# Nanobody mutations against a NifU C-terminal domain protein

The target was a NIF system FeS cluster assembly NifU C-terminal domain-containing protein, possibly a single domain of it.

Target sequence: MPELKDKITDRLNELRTFLQSDGGDLEIIAIEGKVVRLKLRGACGGCPHAAMTIKNGLERVLREEIDPEIVIERVI

Starting nanobody: QVQLQESGGGLVQPGGSLRLSCAASGFIGLFSPSYWVRQAPEKGLEWVSTIIAGLGVTYYKDSVKGRFTVSRDNAKNTLYLQMNSLKPEDAAQYYCATEDFYSGDGGYYRGQGTQVTVSS

Predicted structure:
């Protein structure tokens, strides 16, 4: 599982660069097995639809590139 | 403030192709979800495709998978919908839309649309 955690962390940090260029960010709260808990940071504290769409997109990226059982849980 | 303007609609025969463009004024971030939706006379507004350019992910309504391709040219701030193998049921007013993830009120912006007509 350490190899999985490192792969997830490296990929999310890579995506953070693009989020930061938009004026947002993400914070990894915990990685426990295949469950990734993260918080999306940005100006839109009140746009749950866009945040959910982005979380689902992140989850798809991790599933397709790393492991199909990965689940992202968004921390508010 | 984001303004969207669609273009590229027209009349095409069944089996033909069209490329729709959506030029944006104002900031659209790479992680702001962007959409193509359409409205036919006997249907309400129908989702067609989604792109999140910063993630490199696209989604499609099942009936258009393999025929339509959504993309974004980030340098031109422009969304595209390549429509191949067009069918009469694809005839509609097509709109692009985007959500502003970075405004505090979660702004949703949609253009005025471009008409696609499919007839022999």
């Amino acid at each position: 599982m350490p190899e999985l955690k490192d792969k997830i962390t490296d990929r999310l940090n890579e995506l953070r660069t693009f989020l930061q260029s938009d004026g947002g960010d993400l914070e990894i709260i915990a990685i426990e097995g295949k469950v990734v808990r993260l918080k999306l940071r940005g100006a839109c504290g009140g746009c749950p639809h866009a945040a959910m769409t982005i979380k689902n997109g992140l989850e798809r990226v991790l599933r397709e590139e790393i492991d199909p059982e990965i689940v992202i849980e968004r921390v508010i | 403030q984001v303004q969207l303007q669609e273009s590229g609609g027209g009349l095409v025969q069944p089996g033909g192709s069209l490329r729709l463009s959506c030029a944006a004024s104002g900031f659209i971030g790479l992680f702001s979800p962007s959409y193509w939706v359409r409205q036919a006379p006997e249907k309400g507004l129908e989702w067609v495709s989604t792109i999140i350019a910063g993630l490199g992910v696209t989604y499609y309504k099942d009936s258009v998978k393999g025929r339509f391709t959504v993309s974004r040219d980030n340098a031109k701030n422009t969304l595209y919908l390549q429509m191949n193998s067009l069918k009469p049921e694809d005839a509609a007013q097509y709109y692009c839309a985007t959500e502003d993830f970075y405004s505090g009120d979660g702004g949703y912006y949609r253009g005025q649309g471009t008409q696609v007509t499919v007839s022999s």

The site combined a hydrophobic helical surface (target L15, F18, L19, A50, I54, L58 and V61) with polar D22, H49 and R60 and the loops around G24 and C44. Residues are numbered sequentially along each chain, not by an antibody scheme.

All structures and outcomes here came from computational prediction, and none was measured in an experiment. Each step compared one mutation with the parent, meaning the best design up to that point.

## Step 1: V57W

V57W in CDR2 was expected to reduce affinity sharply. Valine had rested against target R60, whereas the mutant could not be placed reliably. The much larger indole probably did not fit there, and valine stayed.

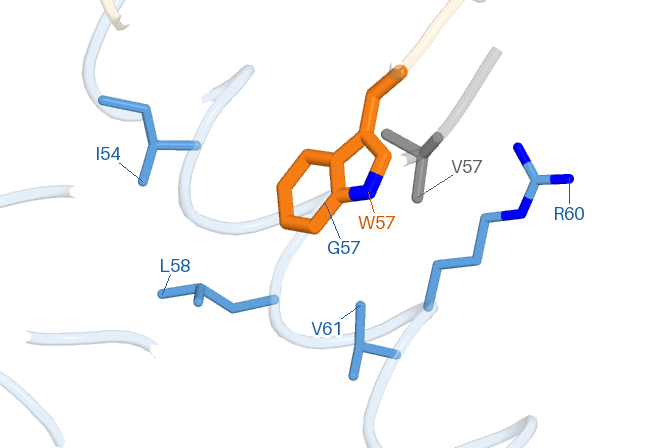
V57W near target G57, R60 and V61, with the old side chain gray, the new one orange and target residues blue. Dashes in these pictures mark polar contacts in a single prediction; some don't hold up in repeat predictions, and the text doesn't count them.

## Step 2: L55E

L55E, also in CDR2, brought a large drop in expected affinity and was discarded. Leucine had nestled among target L15, G57, L58 and V61. No dependable binding mode emerged with glutamate, plausibly because burying a charge in this nonpolar patch is costly.

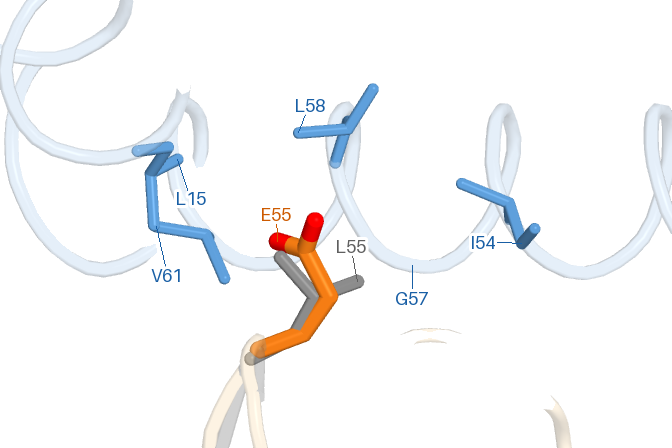
L55E, laid onto the parent's pose, beside target L15, G57, L58 and V61.

## Step 3: E99L

In CDR3, E99L was expected to reduce affinity, so the parent stood. Glutamate had hydrogen-bonded to target H49 and lain against H49 and A50. The mutant's placement was uncertain, but a leucine side chain cannot make that bond, which may explain the loss.

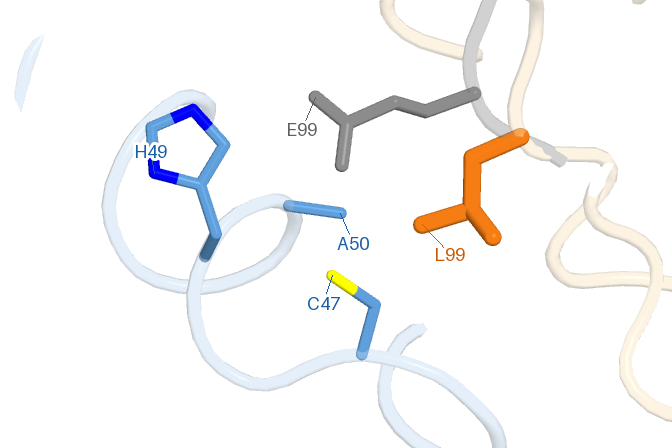
E99L with target C47, H49 and A50.

## Step 4: F27K

F27K in CDR1 left expected affinity about the same and was not adopted. Phenylalanine had leaned on target D22, while lysine only grazed target S21. The new positive charge formed no modelled salt bridge with the nearby aspartate.

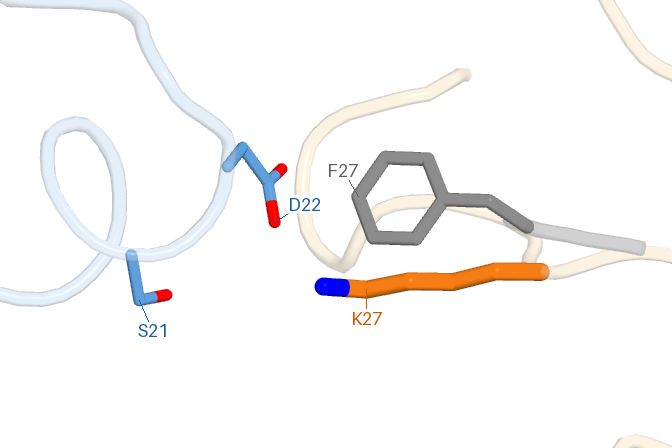
F27K beside target S21 and D22.

## Step 5: Y102H

With Y102H in CDR3, affinity was expected to fall, and tyrosine was retained. It had contacted target D22 and G24 and hydrogen-bonded to D22. Histidine gave no trustworthy complex, perhaps because its smaller, more polar ring covered this surface less well.

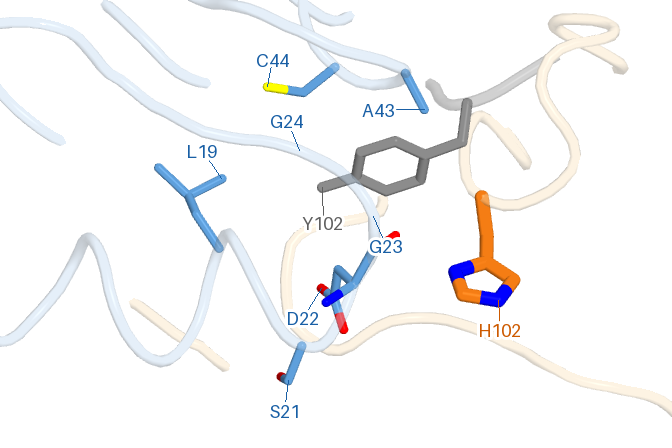
Y102H near target L19, D22, G23 and G24.

## Step 6: P33I

The CDR1 mutation P33I was expected to reduce affinity and was dropped. Proline had sat against target A50 and T53, and the mutant's contacts could not be established. Isoleucine may have crowded the helix or removed a useful constraint on the binder's loop.

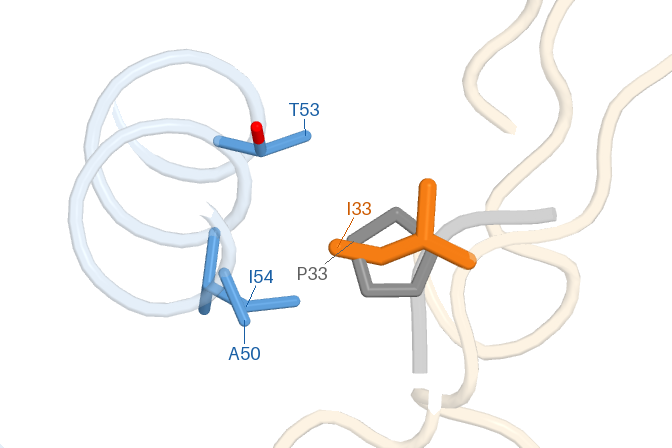
P33I facing target A50, T53 and I54.

## Step 7: L55W

L55W was expected to reduce affinity greatly, so CDR2 kept its leucine. The fit against target L15, G57, L58 and V61 gave way to an uncertain arrangement. Together with L55E, this suggested that the patch needed a side chain both nonpolar and moderate in size.

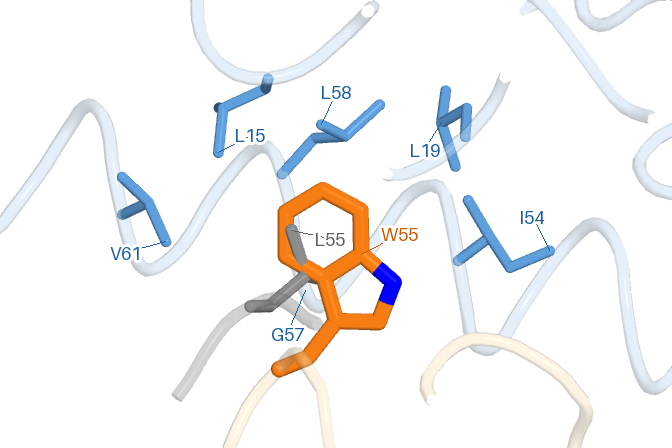
L55W among target L15, L19, G57, L58 and V61.

## Step 8: S32K

A steep loss of affinity was predicted for S32K in CDR1, which was rejected. Serine had only brushed target D22, and the lysine variant had no well-defined position on the target. So slight a contact did not explain so large an effect.

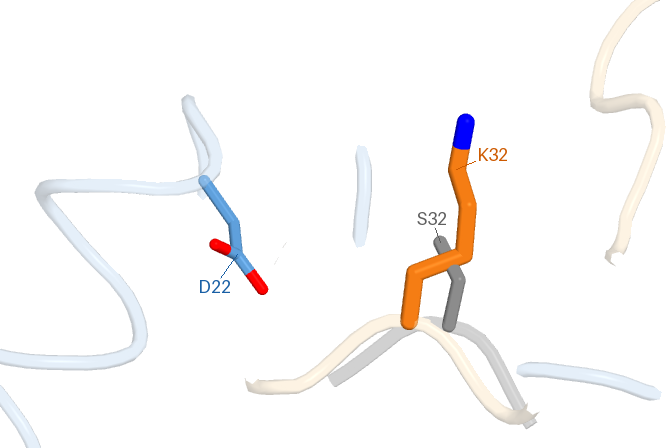
S32K next to target D22.

## Step 9: F31Y

F31Y in CDR1 was expected to reduce affinity severely and was set aside. Phenylalanine had lain against target F18, L19 and I54, with its backbone hydrogen-bonded to target D22. The mutant could not be modelled confidently on the target, possibly because the added hydroxyl lacked room or a polar partner.

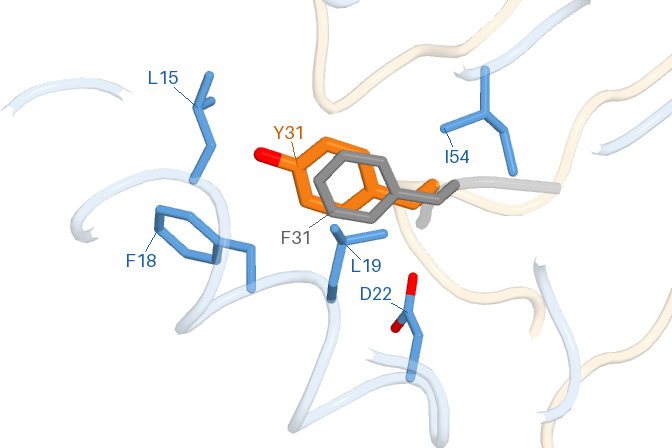
F31Y with target F18, L19, D22 and I54.

## Step 10: S32L

S32L lowered expected affinity, leaving the parent in place. Serine's marginal contact with target D22 again explained little, and leucine yielded no reliable complex. Since both a charged and a nonpolar replacement lost ground, CDR1 may have needed a small residue here to hold its shape.

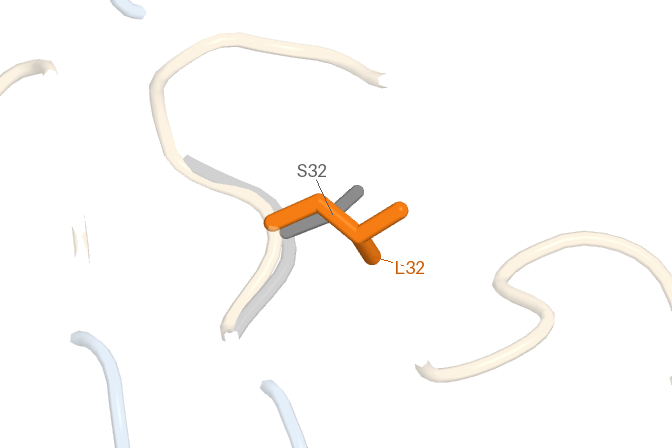
S32L, with no target residue close enough to be drawn.

## Step 11: P33T

For P33T, the expectation was reduced affinity, and proline remained. Whether threonine preserved the contacts with target A50 and T53 was unclear, as its placement was doubtful. Threonine is close to proline in size, so the result hinted that the ring's shape or rigidity mattered.

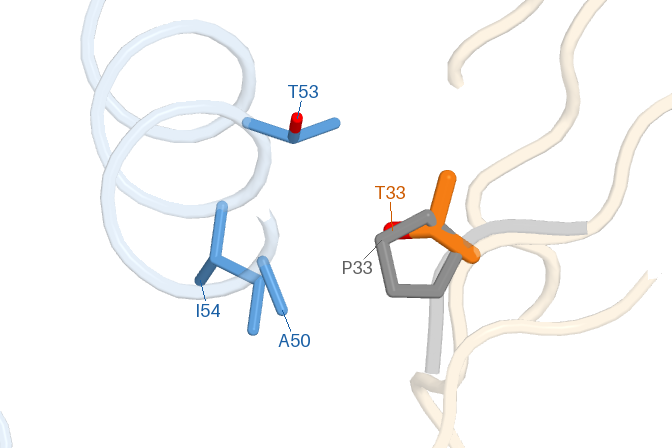
P33T, superposed on the parent's pose, near target A50, T53 and I54.

## Step 12: Y35W

Y35W in CDR1 was expected to reduce affinity and was not kept. Tyrosine had lightly touched target H49 and T53, while tryptophan left the binding mode unresolved. Crowding was possible, though those faint contacts did not establish a cause.

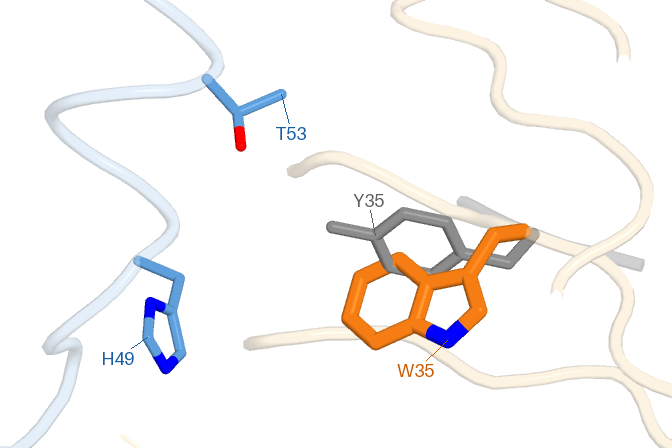
Y35W beside target H49 and T53.

## Step 13: F31M

F31M in CDR1 was expected to enhance affinity, and the mutant became the parent. Methionine kept the contacts with target F18 and L19 and the backbone hydrogen bond to D22, but no longer reached I54. Binder L30 also came to rest on target F18. A flexible nonpolar chain may have settled against the helix more easily than either aromatic ring.

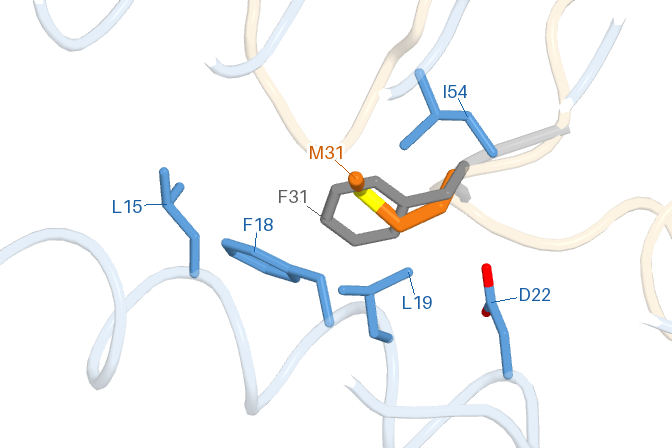
F31M with target F18, L19, D22 and I54.

## Step 14: F27N

Added to the F31M parent, F27N was expected to reduce affinity and was discarded. Phenylalanine by now only skimmed target D22, and asparagine made no consistent contact with the target. That small difference did not clearly account for the loss.

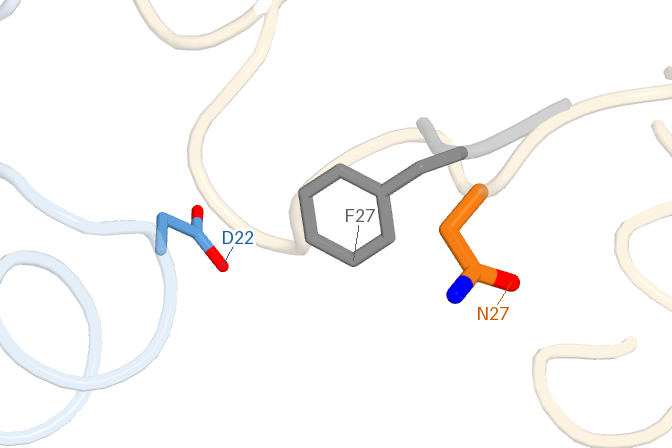
F27N near target D22.

## Step 15: F27K

F27K, this time alongside F31M, was expected to leave affinity essentially unchanged. A glancing contact with target D22 was exchanged for one with S21, and binder F101 gained packing against target C44. These shifts brought no clear net benefit, and phenylalanine stayed.

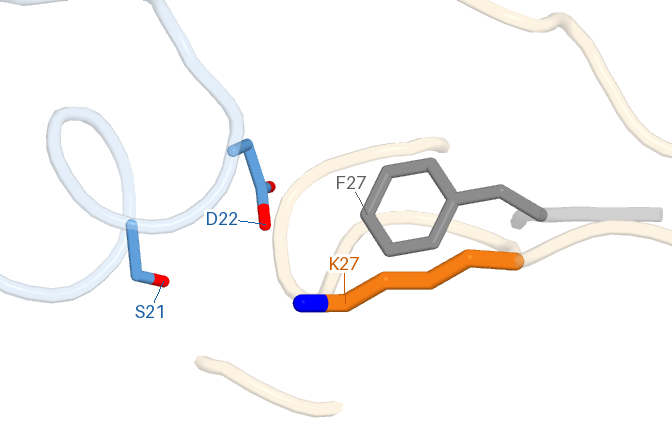
F27K with target S21 and D22.

## Step 16: Y102F

Enhanced affinity was expected from Y102F in CDR3, making F31M+Y102F the parent. Tyrosine had been lying against target D22, G23, G24 and G42, without the hydrogen bond to D22 seen at the start. Phenylalanine kept D22 and G24 and traded the others for hydrophobic target L19 and I54.

This apparently outweighed the loss of binder P33's contact with target A50 and of binder E99's hydrogen bond to the A50 backbone. Read with Y102H, it suggested that a nonpolar ring mattered more here than hydrogen bonding.

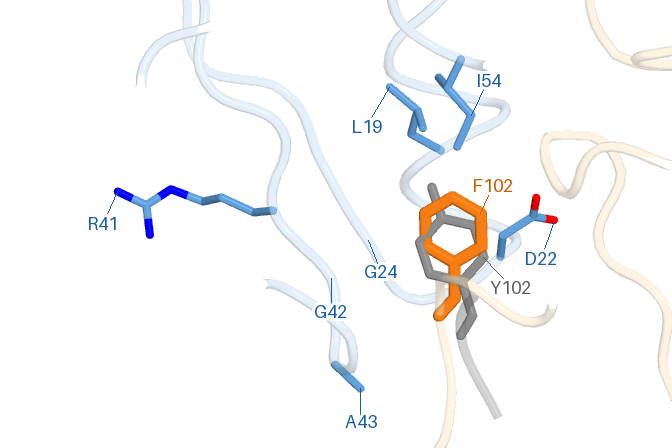
Y102F among target L19, D22, G24 and I54.

## Step 17: P33Y

P33Y was expected to reduce affinity substantially, so the parent was unchanged. Proline had been resting on target T53 and I54, and no credible complex was found with tyrosine. The bulky ring probably crowded the helix, besides giving up proline's backbone constraint.

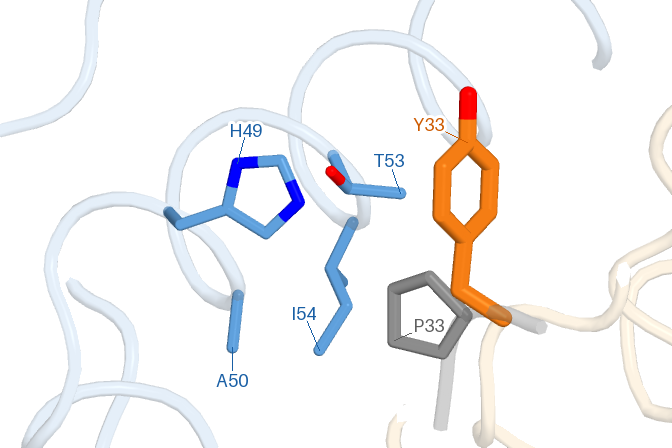
P33Y facing target H49, A50, T53 and I54.

## Step 18: Y59W

In CDR2, Y59W was expected to enhance affinity and was carried forward. Tyrosine had contacted only target R60, whereas tryptophan spread across N56, G57 and R60. Binder I52 gained contact with target I54, while binder L30 lost its contact with target F18. The broader ring likely helped by covering more of the helix.

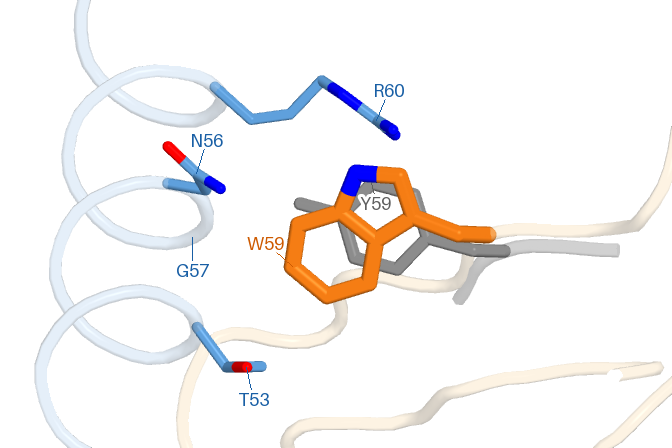
Y59W along target T53, N56, G57 and R60.

## Final design: F31M+Y59W+Y102F

The best design was F31M+Y59W+Y102F, with much higher expected affinity than the start. Its interface was predicted with moderate confidence.

Final sequence: QVQLQESGGGLVQPGGSLRLSCAASGFIGLMSPSYWVRQAPEKGLEWVSTIIAGLGVTWYKDSVKGRFTVSRDNAKNTLYLQMNSLKPEDAAQYYCATEDFFSGDGGYYRGQGTQVTVSS

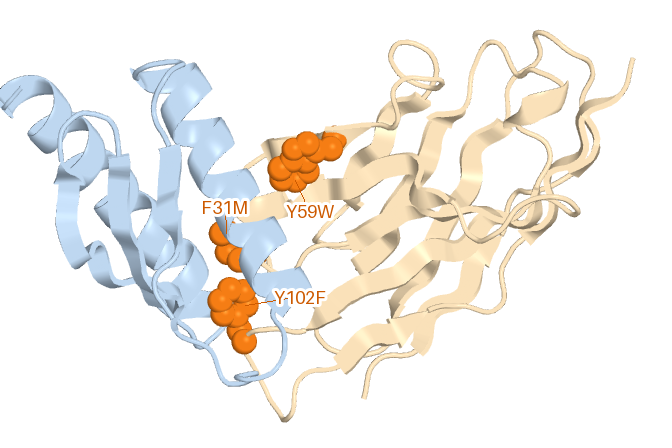
The whole final complex, with the target pale blue, the binder pale orange and the F31M+Y59W+Y102F side chains as orange spheres.

## What this target wants from a binder

The predictions favored nonpolar side chains sized to each patch. Binder L55 suited target L15, L58 and V61, flexible binder M31 suited target F18 and L19, and compact binder P33 fitted against target A50, T53 and I54. Aromatic rings served elsewhere: binder W59 along target N56, G57 and R60, binder F102 against target L19 and I54, and binder F101, which was never varied, between target L40 and the helix bearing A50 and I54.

Modelled hydrogen bonds surrounded this packing. The binder backbone engaged target D22 through L30 and M31, target R60 through T58, and the target A43 and C44 backbone through F101. Binder Y35 and E99 both supplied polar partners for target H49.

On the binder, the predictions favored avoiding tryptophan at 35, 55 and 57, a negative charge at 55, polar rings at 31 and 102, larger residues at 32, and the loss of P33 or E99. Position 27 tolerated lysine but not asparagine. Among the mutations tried, extra bulk improved expected affinity only at 59.